# Side-chain swaps in a nanobody against a glycosyl hydrolase family 2 sugar-binding domain protein

The target was a glycosyl hydrolases family 2 sugar binding domain-containing protein.

Target sequence: MPEHWIRLRGGWEWQTGAADADVAIKRPVTLPIEWPVVGQAGPVRLLRRFGCPPIDPLRESLTLRLEKVPGLLAVQLNGHVLEGPLDETLTFRLAPESIGPLLAKNLLILEVDPTRATRPGETWGQIALIVDAPKRG

Starting nanobody, numbered sequentially rather than by an antibody scheme: QVQLQESGGGLVQSGGSLRLSCAASRNIRITFPVGWYRQAPGNQRELVASISLGGRTNYVDSVKGRFTISRDIAENTVYLQMNSLNPEDTAVYYCKGDLVLEANLHDYWGKGTQVTVSS

Co-folded model of the target and the binder:
Amino acid sequence: MPEHWIRLRGGWEWQTGAADADVAIKRPVTLPIEWPVVGQAGPVRLLRRFGCPPIDPLRESLTLRLEKVPGLLAVQLNGHVLEGPLDETLTFRLAPESIGPLLAKNLLILEVDPTRATRPGETWGQIALIVDAPKRG
Amino acid sequence: QVQLQESGGGLVQSGGSLRLSCAASRNIRITFPVGWYRQAPGNQRELVASISLGGRTNYVDSVKGRFTISRDIAENTVYLQMNSLNPEDTAVYYCKGDLVLEANLHDYWGKGTQVTVSS
């Protein structure tokens, strides 16, 4: 029963502009990325849109996996804060009872403390959706 | 329709307190950052306080120690607790936040709520 990984590499949007809210610098980025060393005062938002994977909801489940995410402050999907201890490796089962059903278009938002995200010689942010069909038995 | 709505304004004597609330329409989630702004007559709108997705807050110097921005994620509401009010705090207070609509962010301003502090 092979799980299927949908890696979210391109299509991210990096946003800064911190506490003023009105002055956001936005640029496209690809993850994983070597986090810039340049001093950044406020939190960074990373935004990723994705379509609902072509899954059979009666037979398959969907999981969000984040690896190598030091400095992660919060994860939000479609406006729902995903709860759990924030660590450098996280897994969130995307169950409709907790976050509602996935939509045709979904918005994932990560908030990151840039002062804690920088690791010399390492890349940041291996992010994937995992489609799993374990429930035949 | 999609809307941000402020409430909790009013008339209060100097030294008093008010709690402002900012909420979005049902089924529409506020995302962060969210800011409270104020505009006194003849002045430009200025940021008062903001709160990020991870809960980091920021305040303009003139309100530090007196105002507290907070949020209730379950109630989809952001608050501004205003203590030790003085007449210089008199203004229309607005919230500004991003709303998630069809996987897009759209920033919205509320309609504003009047705060009047009498001497």

Every structure and binding outcome here is a computed prediction, and none comes from an experiment.

## S52R

The S52R swap in the nanobody's CDR2 was predicted to be harmless, leaving it about level with the starting design. It replaced a small hydroxyl side chain with a long, positively charged one. Neither version settled into a reliable position on the target, so there were no contacts to compare, and the start remained the best design so far.

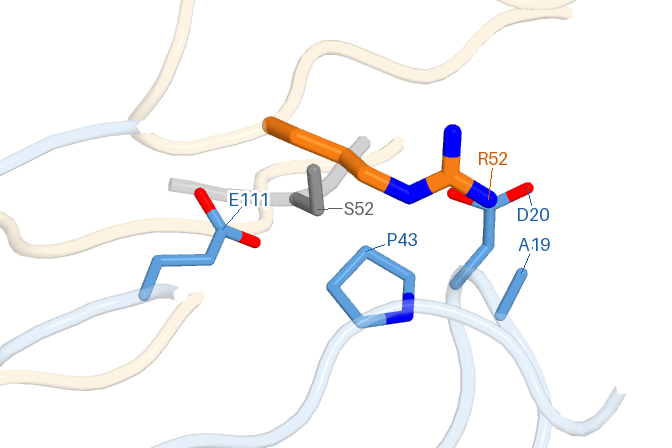
S52R is shown with the old side chain in gray, the new one in orange, and target residues A19, D20, P43 and E111 in blue. Dashes in these pictures mark polar contacts in a single prediction; some don't hold up in repeat predictions, and the text doesn't count them.

## L53H

At the next CDR2 position, L53H was predicted to be harmful relative to the start. Histidine puts a flat, polar ring where leucine offers a branched hydrocarbon. With the binding mode uncertain before and after, the loss could not be traced to a contact. The swap was dropped.

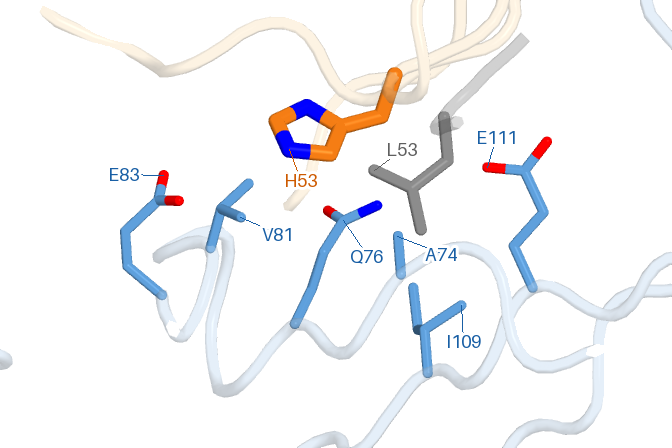
L53H is shown with target residues including A74, Q76, I109 and E111.

## A103R

A103R, in CDR3, was predicted to be harmful and was not kept. Arginine needs much more room than alanine and generally wants water or an acidic partner at its tip. Whether size or charge mattered was unclear, because neither design docked convincingly.

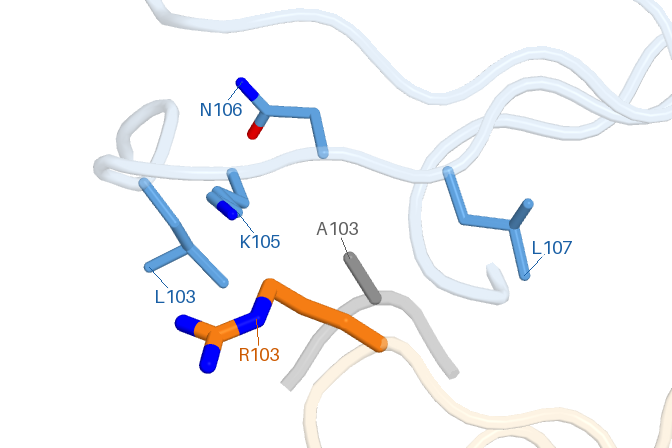
A103R is shown with target residues L103, K105, N106 and L107.

## G54D

The prediction for G54D in CDR2 was that it would be harmful, so the starting design stood. Aspartate added a negative charge and removed the backbone freedom that lets glycine make tight turns. There was no dependable model of the complex to tell those effects apart.

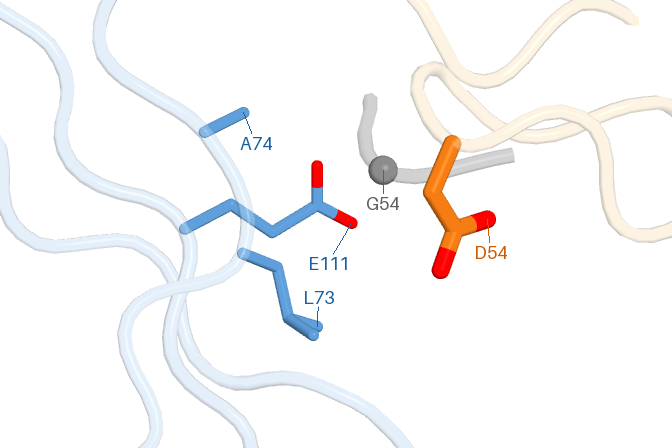
G54D is shown with target residues L73, A74 and E111.

## L105R

Changing CDR3 with L105R was predicted to be harmful compared with the start. The mutant exchanged a hydrophobic side chain for a charged one and still lacked a well-defined place on the target. No contact explained the decline, and leucine stayed.

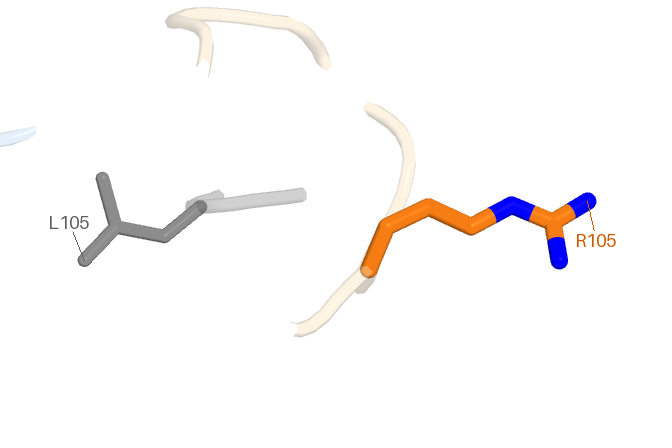
L105R is shown with the old binder laid onto the new pose and no target residue close enough to draw.

## S52G

S52G was predicted to be harmless, with no real gain over the starting design, and was not carried forward. It removed the CDR2 serine's side chain altogether, and the placement stayed uncertain. Since arginine had also made little difference, the serine hydroxyl appeared to contribute little in this background.

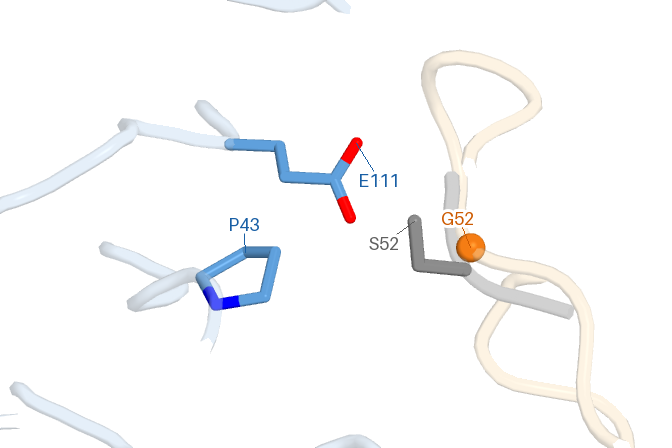
S52G is shown with target residues P43 and E111.

## F32V

In CDR1, F32V was predicted to be harmless, and the start remained the best design so far. Valine kept the position hydrophobic but gave up the large aromatic ring. Because neither design had a settled binding mode, the tie said little about whether the ring would matter in a well-formed interface.

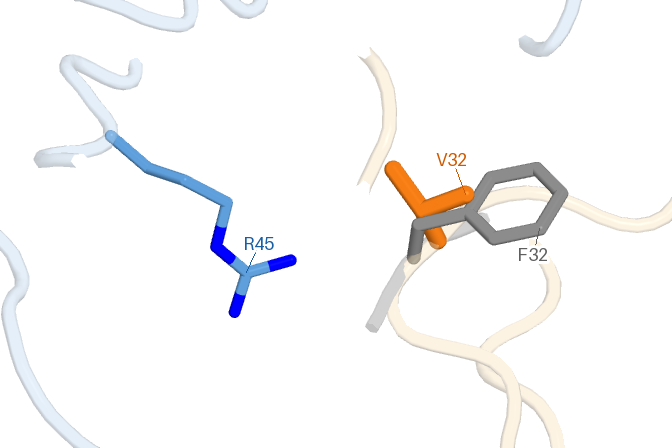
F32V is shown with target residue R45.

## G54K

The G54K mutant was predicted to be harmful against the start and was discarded. Again there were no reliable contacts to inspect. This CDR2 position had now fared worse with both a positive and a negative side chain, which suggested a need for glycine's small size or flexibility more than a preference in charge.

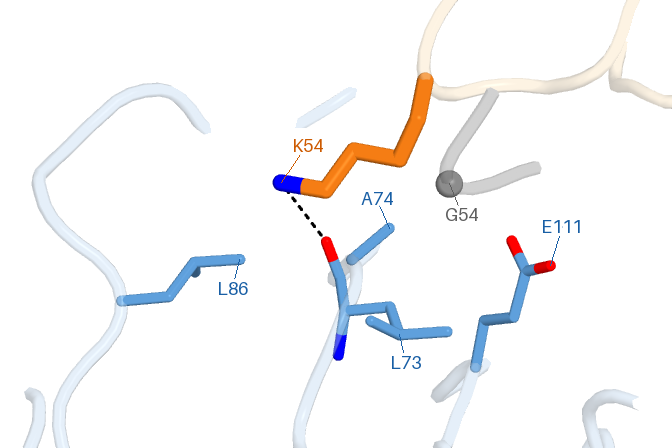
G54K is shown with target residues L73, A74, L86 and E111.

## L53R

Putting arginine into CDR2 with L53R was predicted to be harmful, so the start was retained. Like histidine, arginine made the position more polar and changed its shape. Either could have mattered, but the docking was too uncertain to identify a lost contact.

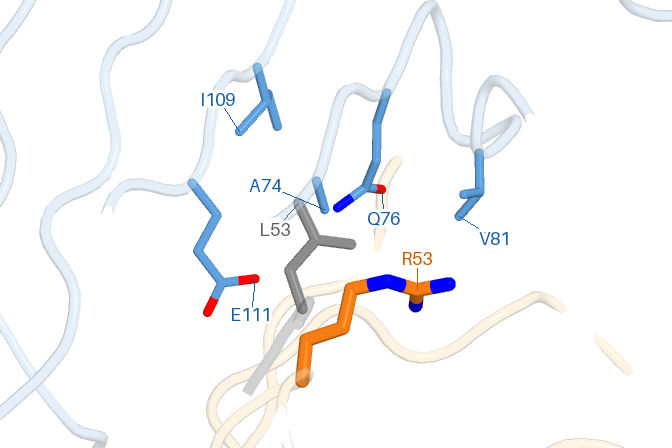
L53R is shown with target residues including A74, Q76, I109 and E111.

## P33F

For P33F in CDR1, the predicted effect was harmless, roughly a tie with the start. Phenylalanine lifted proline's restraint on the backbone and added an aromatic surface. That did not give the nanobody a clear footing on the target, and the swap was set aside.

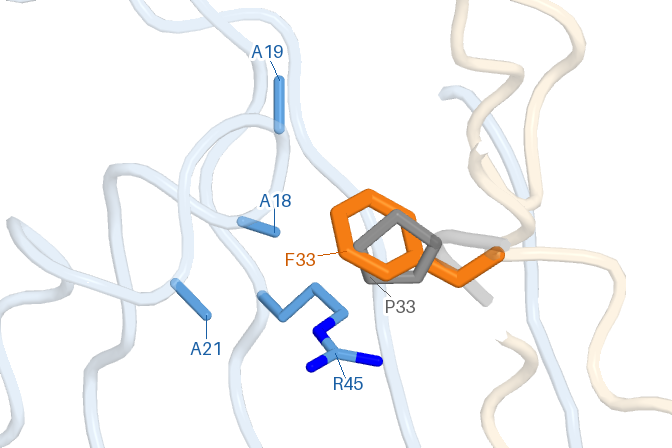
P33F is shown with target residues A18, A19, A21 and R45.

## T31N and S50Q

Made together, T31N in CDR1 and S50Q in CDR2 were predicted to be harmful relative to the start. Each replaced a short hydroxyl side chain with an amide. No trustworthy contacts were available on either side of the change, and neither swap was tried alone, so the loss belonged to the pair. Both were dropped.

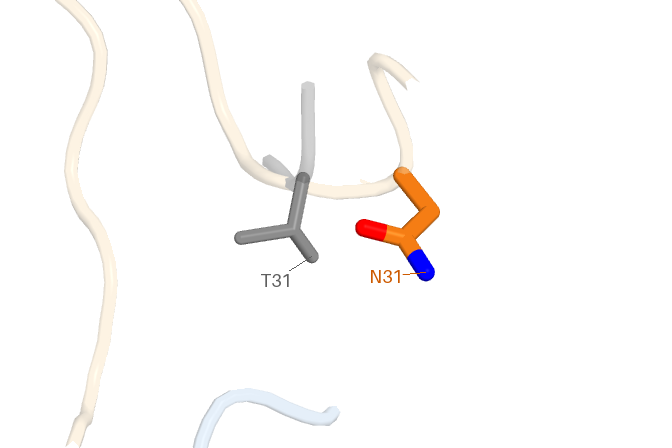
T31N is shown with the old binder laid onto the new pose and no target residue near enough to draw.

## L53V

The conservative CDR2 swap L53V was predicted to be harmful, leaving the start in place. Valine is hydrophobic like leucine, but shorter and branched closer to the backbone. The binding mode remained unresolved. Still, the losses with histidine, arginine and valine together suggested that this position depended on leucine's particular reach and shape, and that hydrophobicity alone was insufficient.

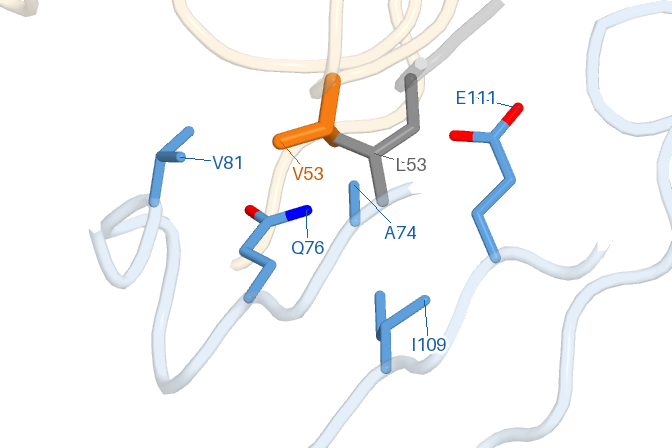
L53V is shown with target residues including A74, Q76, I109 and E111.

## V100L

V100L in CDR3 was predicted to be helpful, and this mutant replaced the start as the best design so far. With valine, the nanobody had no reliable placement. With leucine it had one, in which L100 rested against the target's loop residue N78 and strand residue L107.

Leucine is one carbon longer than valine, and that extra reach may have let it meet the hydrophobic side chain of the target's L107. This was only an inference, as there were no earlier contacts to compare.

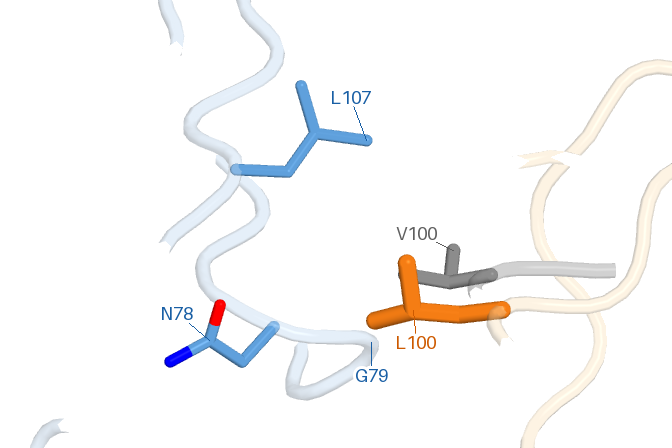
V100L is shown with target residues N78, G79 and L107.

## S52Y

Added to the V100L design, S52Y in CDR2 was predicted to be helpful, and it was carried forward. The serine had made a hydrogen bond to the target's E111. Tyrosine gave up that bond, but lay against the target's P43 and E111 and formed a new hydrogen bond to its D20.

An aromatic ring packs well against proline, and tyrosine's hydroxyl reaches much farther than serine's, so one side chain could plausibly serve both purposes. Arginine and glycine, which had brought no gain here, lacked that combination, although they had been tried without V100L.

Other contacts shifted too. In the nanobody's CDR1, the I30 backbone gained a hydrogen bond to the target's Q76, and T31 gained one to the target's R45. Meanwhile, the nanobody's L53 lost its packing against target residues I109 and E111. Some of the benefit may therefore have come from a resettling of the loops.

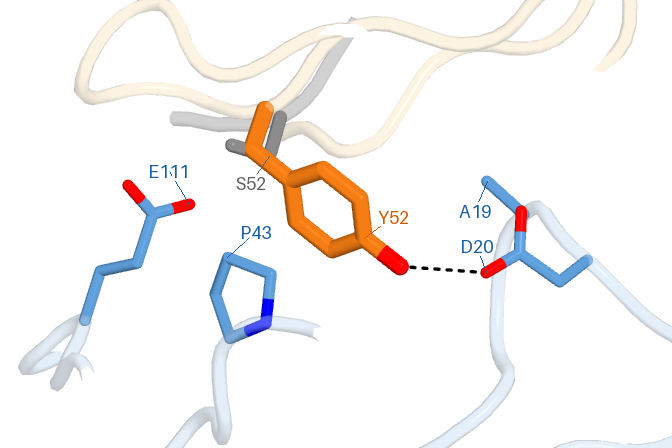
S52Y is shown with target residues A19, D20, P43 and E111.

## L53D and R56K

The paired CDR2 swaps L53D and R56K were predicted to be severely harmful compared with the best design so far, which carried V100L and S52Y. Beforehand, the nanobody's L53 had nestled against the target's A74 and Q76, with its backbone hydrogen-bonded to the target's E111. The nanobody's R56 had only grazed the target's P43. Afterwards, the complex no longer had a credible arrangement, and both swaps were rejected.

Aspartate is shorter than leucine and would have brought a negative charge to a packing site near the acidic E111. That made it the likelier cause, in keeping with the other losses at position 53. R56K preserved the positive charge, but it was never tried alone and could not be cleared.

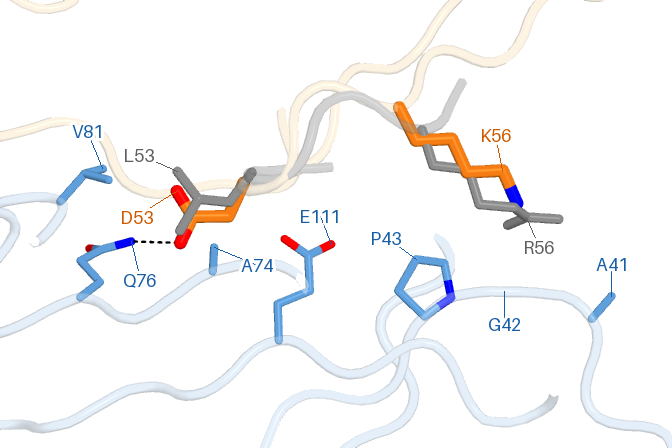
L53D and R56K are shown with target residues including P43, A74, Q76 and E111.

## I28F and T31A

Together, I28F and T31A in CDR1 were predicted to be helpful against the design carrying V100L and S52Y, and both were kept. Position 28 made no consistent contact with the target as either isoleucine or phenylalanine. T31 had hydrogen-bonded to the target's R45 and packed against its Q76 and I109, whereas alanine only brushed those three residues. In CDR3, L100 also lost its packing with the target's L107, and A103 lost its packing with the target's K105.

These contacts did not explain the gain. A smaller residue at 31 might have eased the fit, or phenylalanine might have steadied the loop, but neither swap was isolated and neither could take the credit.

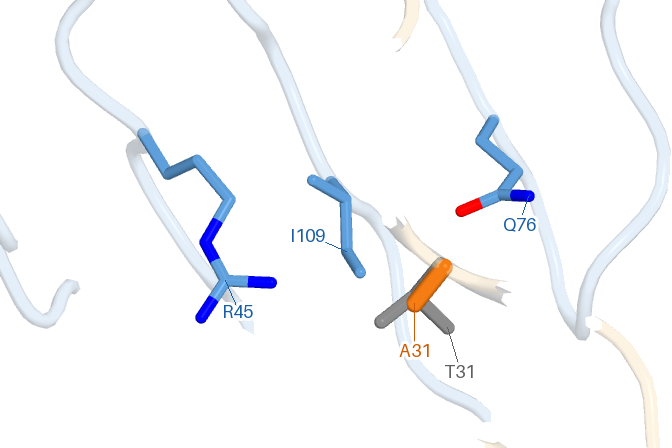
T31A is shown with target residues R45, Q76 and I109.

## The best design overall

The best design combined I28F, T31A, S52Y and V100L. It was predicted to bind far better than the start, although its modelled interface was only moderately certain.

Final sequence: QVQLQESGGGLVQSGGSLRLSCAASRNFRIAFPVGWYRQAPGNQRELVASIYLGGRTNYVDSVKGRFTISRDIAENTVYLQMNSLNPEDTAVYYCKGDLLLEANLHDYWGKGTQVTVSS

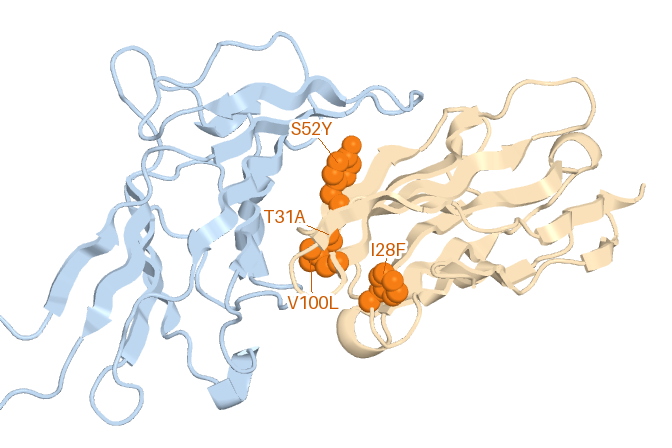
The whole final complex is shown with the target in pale blue, the binder in pale orange, and the side chains that differ from the start as orange spheres.

## What the target wants from a binder

The predictions favored a CDR2 fitted around the target's E111. The backbones of the nanobody's L53 and G54 both hydrogen-bonded to it, and L53 packed against it and the target's A74 and Q76. Tyrosine was the preferred residue at nanobody position 52, covering the target's P43 and E111, though its hydrogen bond to D20 did not persist in the final model. The nanobody's R56 lay against the target's L73 and formed a salt bridge with D113, with possible repulsion from the target's nearby R116.

The target's R45 was a second anchor. It made a salt bridge with the nanobody's D98, hydrogen-bonded to the F32 backbone and packed against P33, which suggested keeping an acidic residue at 98. CDR1 also bonded to the target's Q76 through the I30 backbone, and the predictions favored F28 and A31 as a pair.

In CDR3, the models preferred leucine to valine at 100, even though its direct contacts had faded by the end. The nanobody's A103 made a backbone hydrogen bond to the target's R49 and touched N106, while its L105 packed against the target's L107. Framework residues L47 and I73 added packing against the target's D20 and V81, respectively.

The predictions argued against replacing L53, even with valine, against charged residues in place of G54, and against arginine at 103 or 105. Most of those warnings came from mutants with uncertain binding modes, but they agreed with the final model. It favored leucine at 53 and 105 for packing, and small residues at 54 and 103, where the backbone met the target.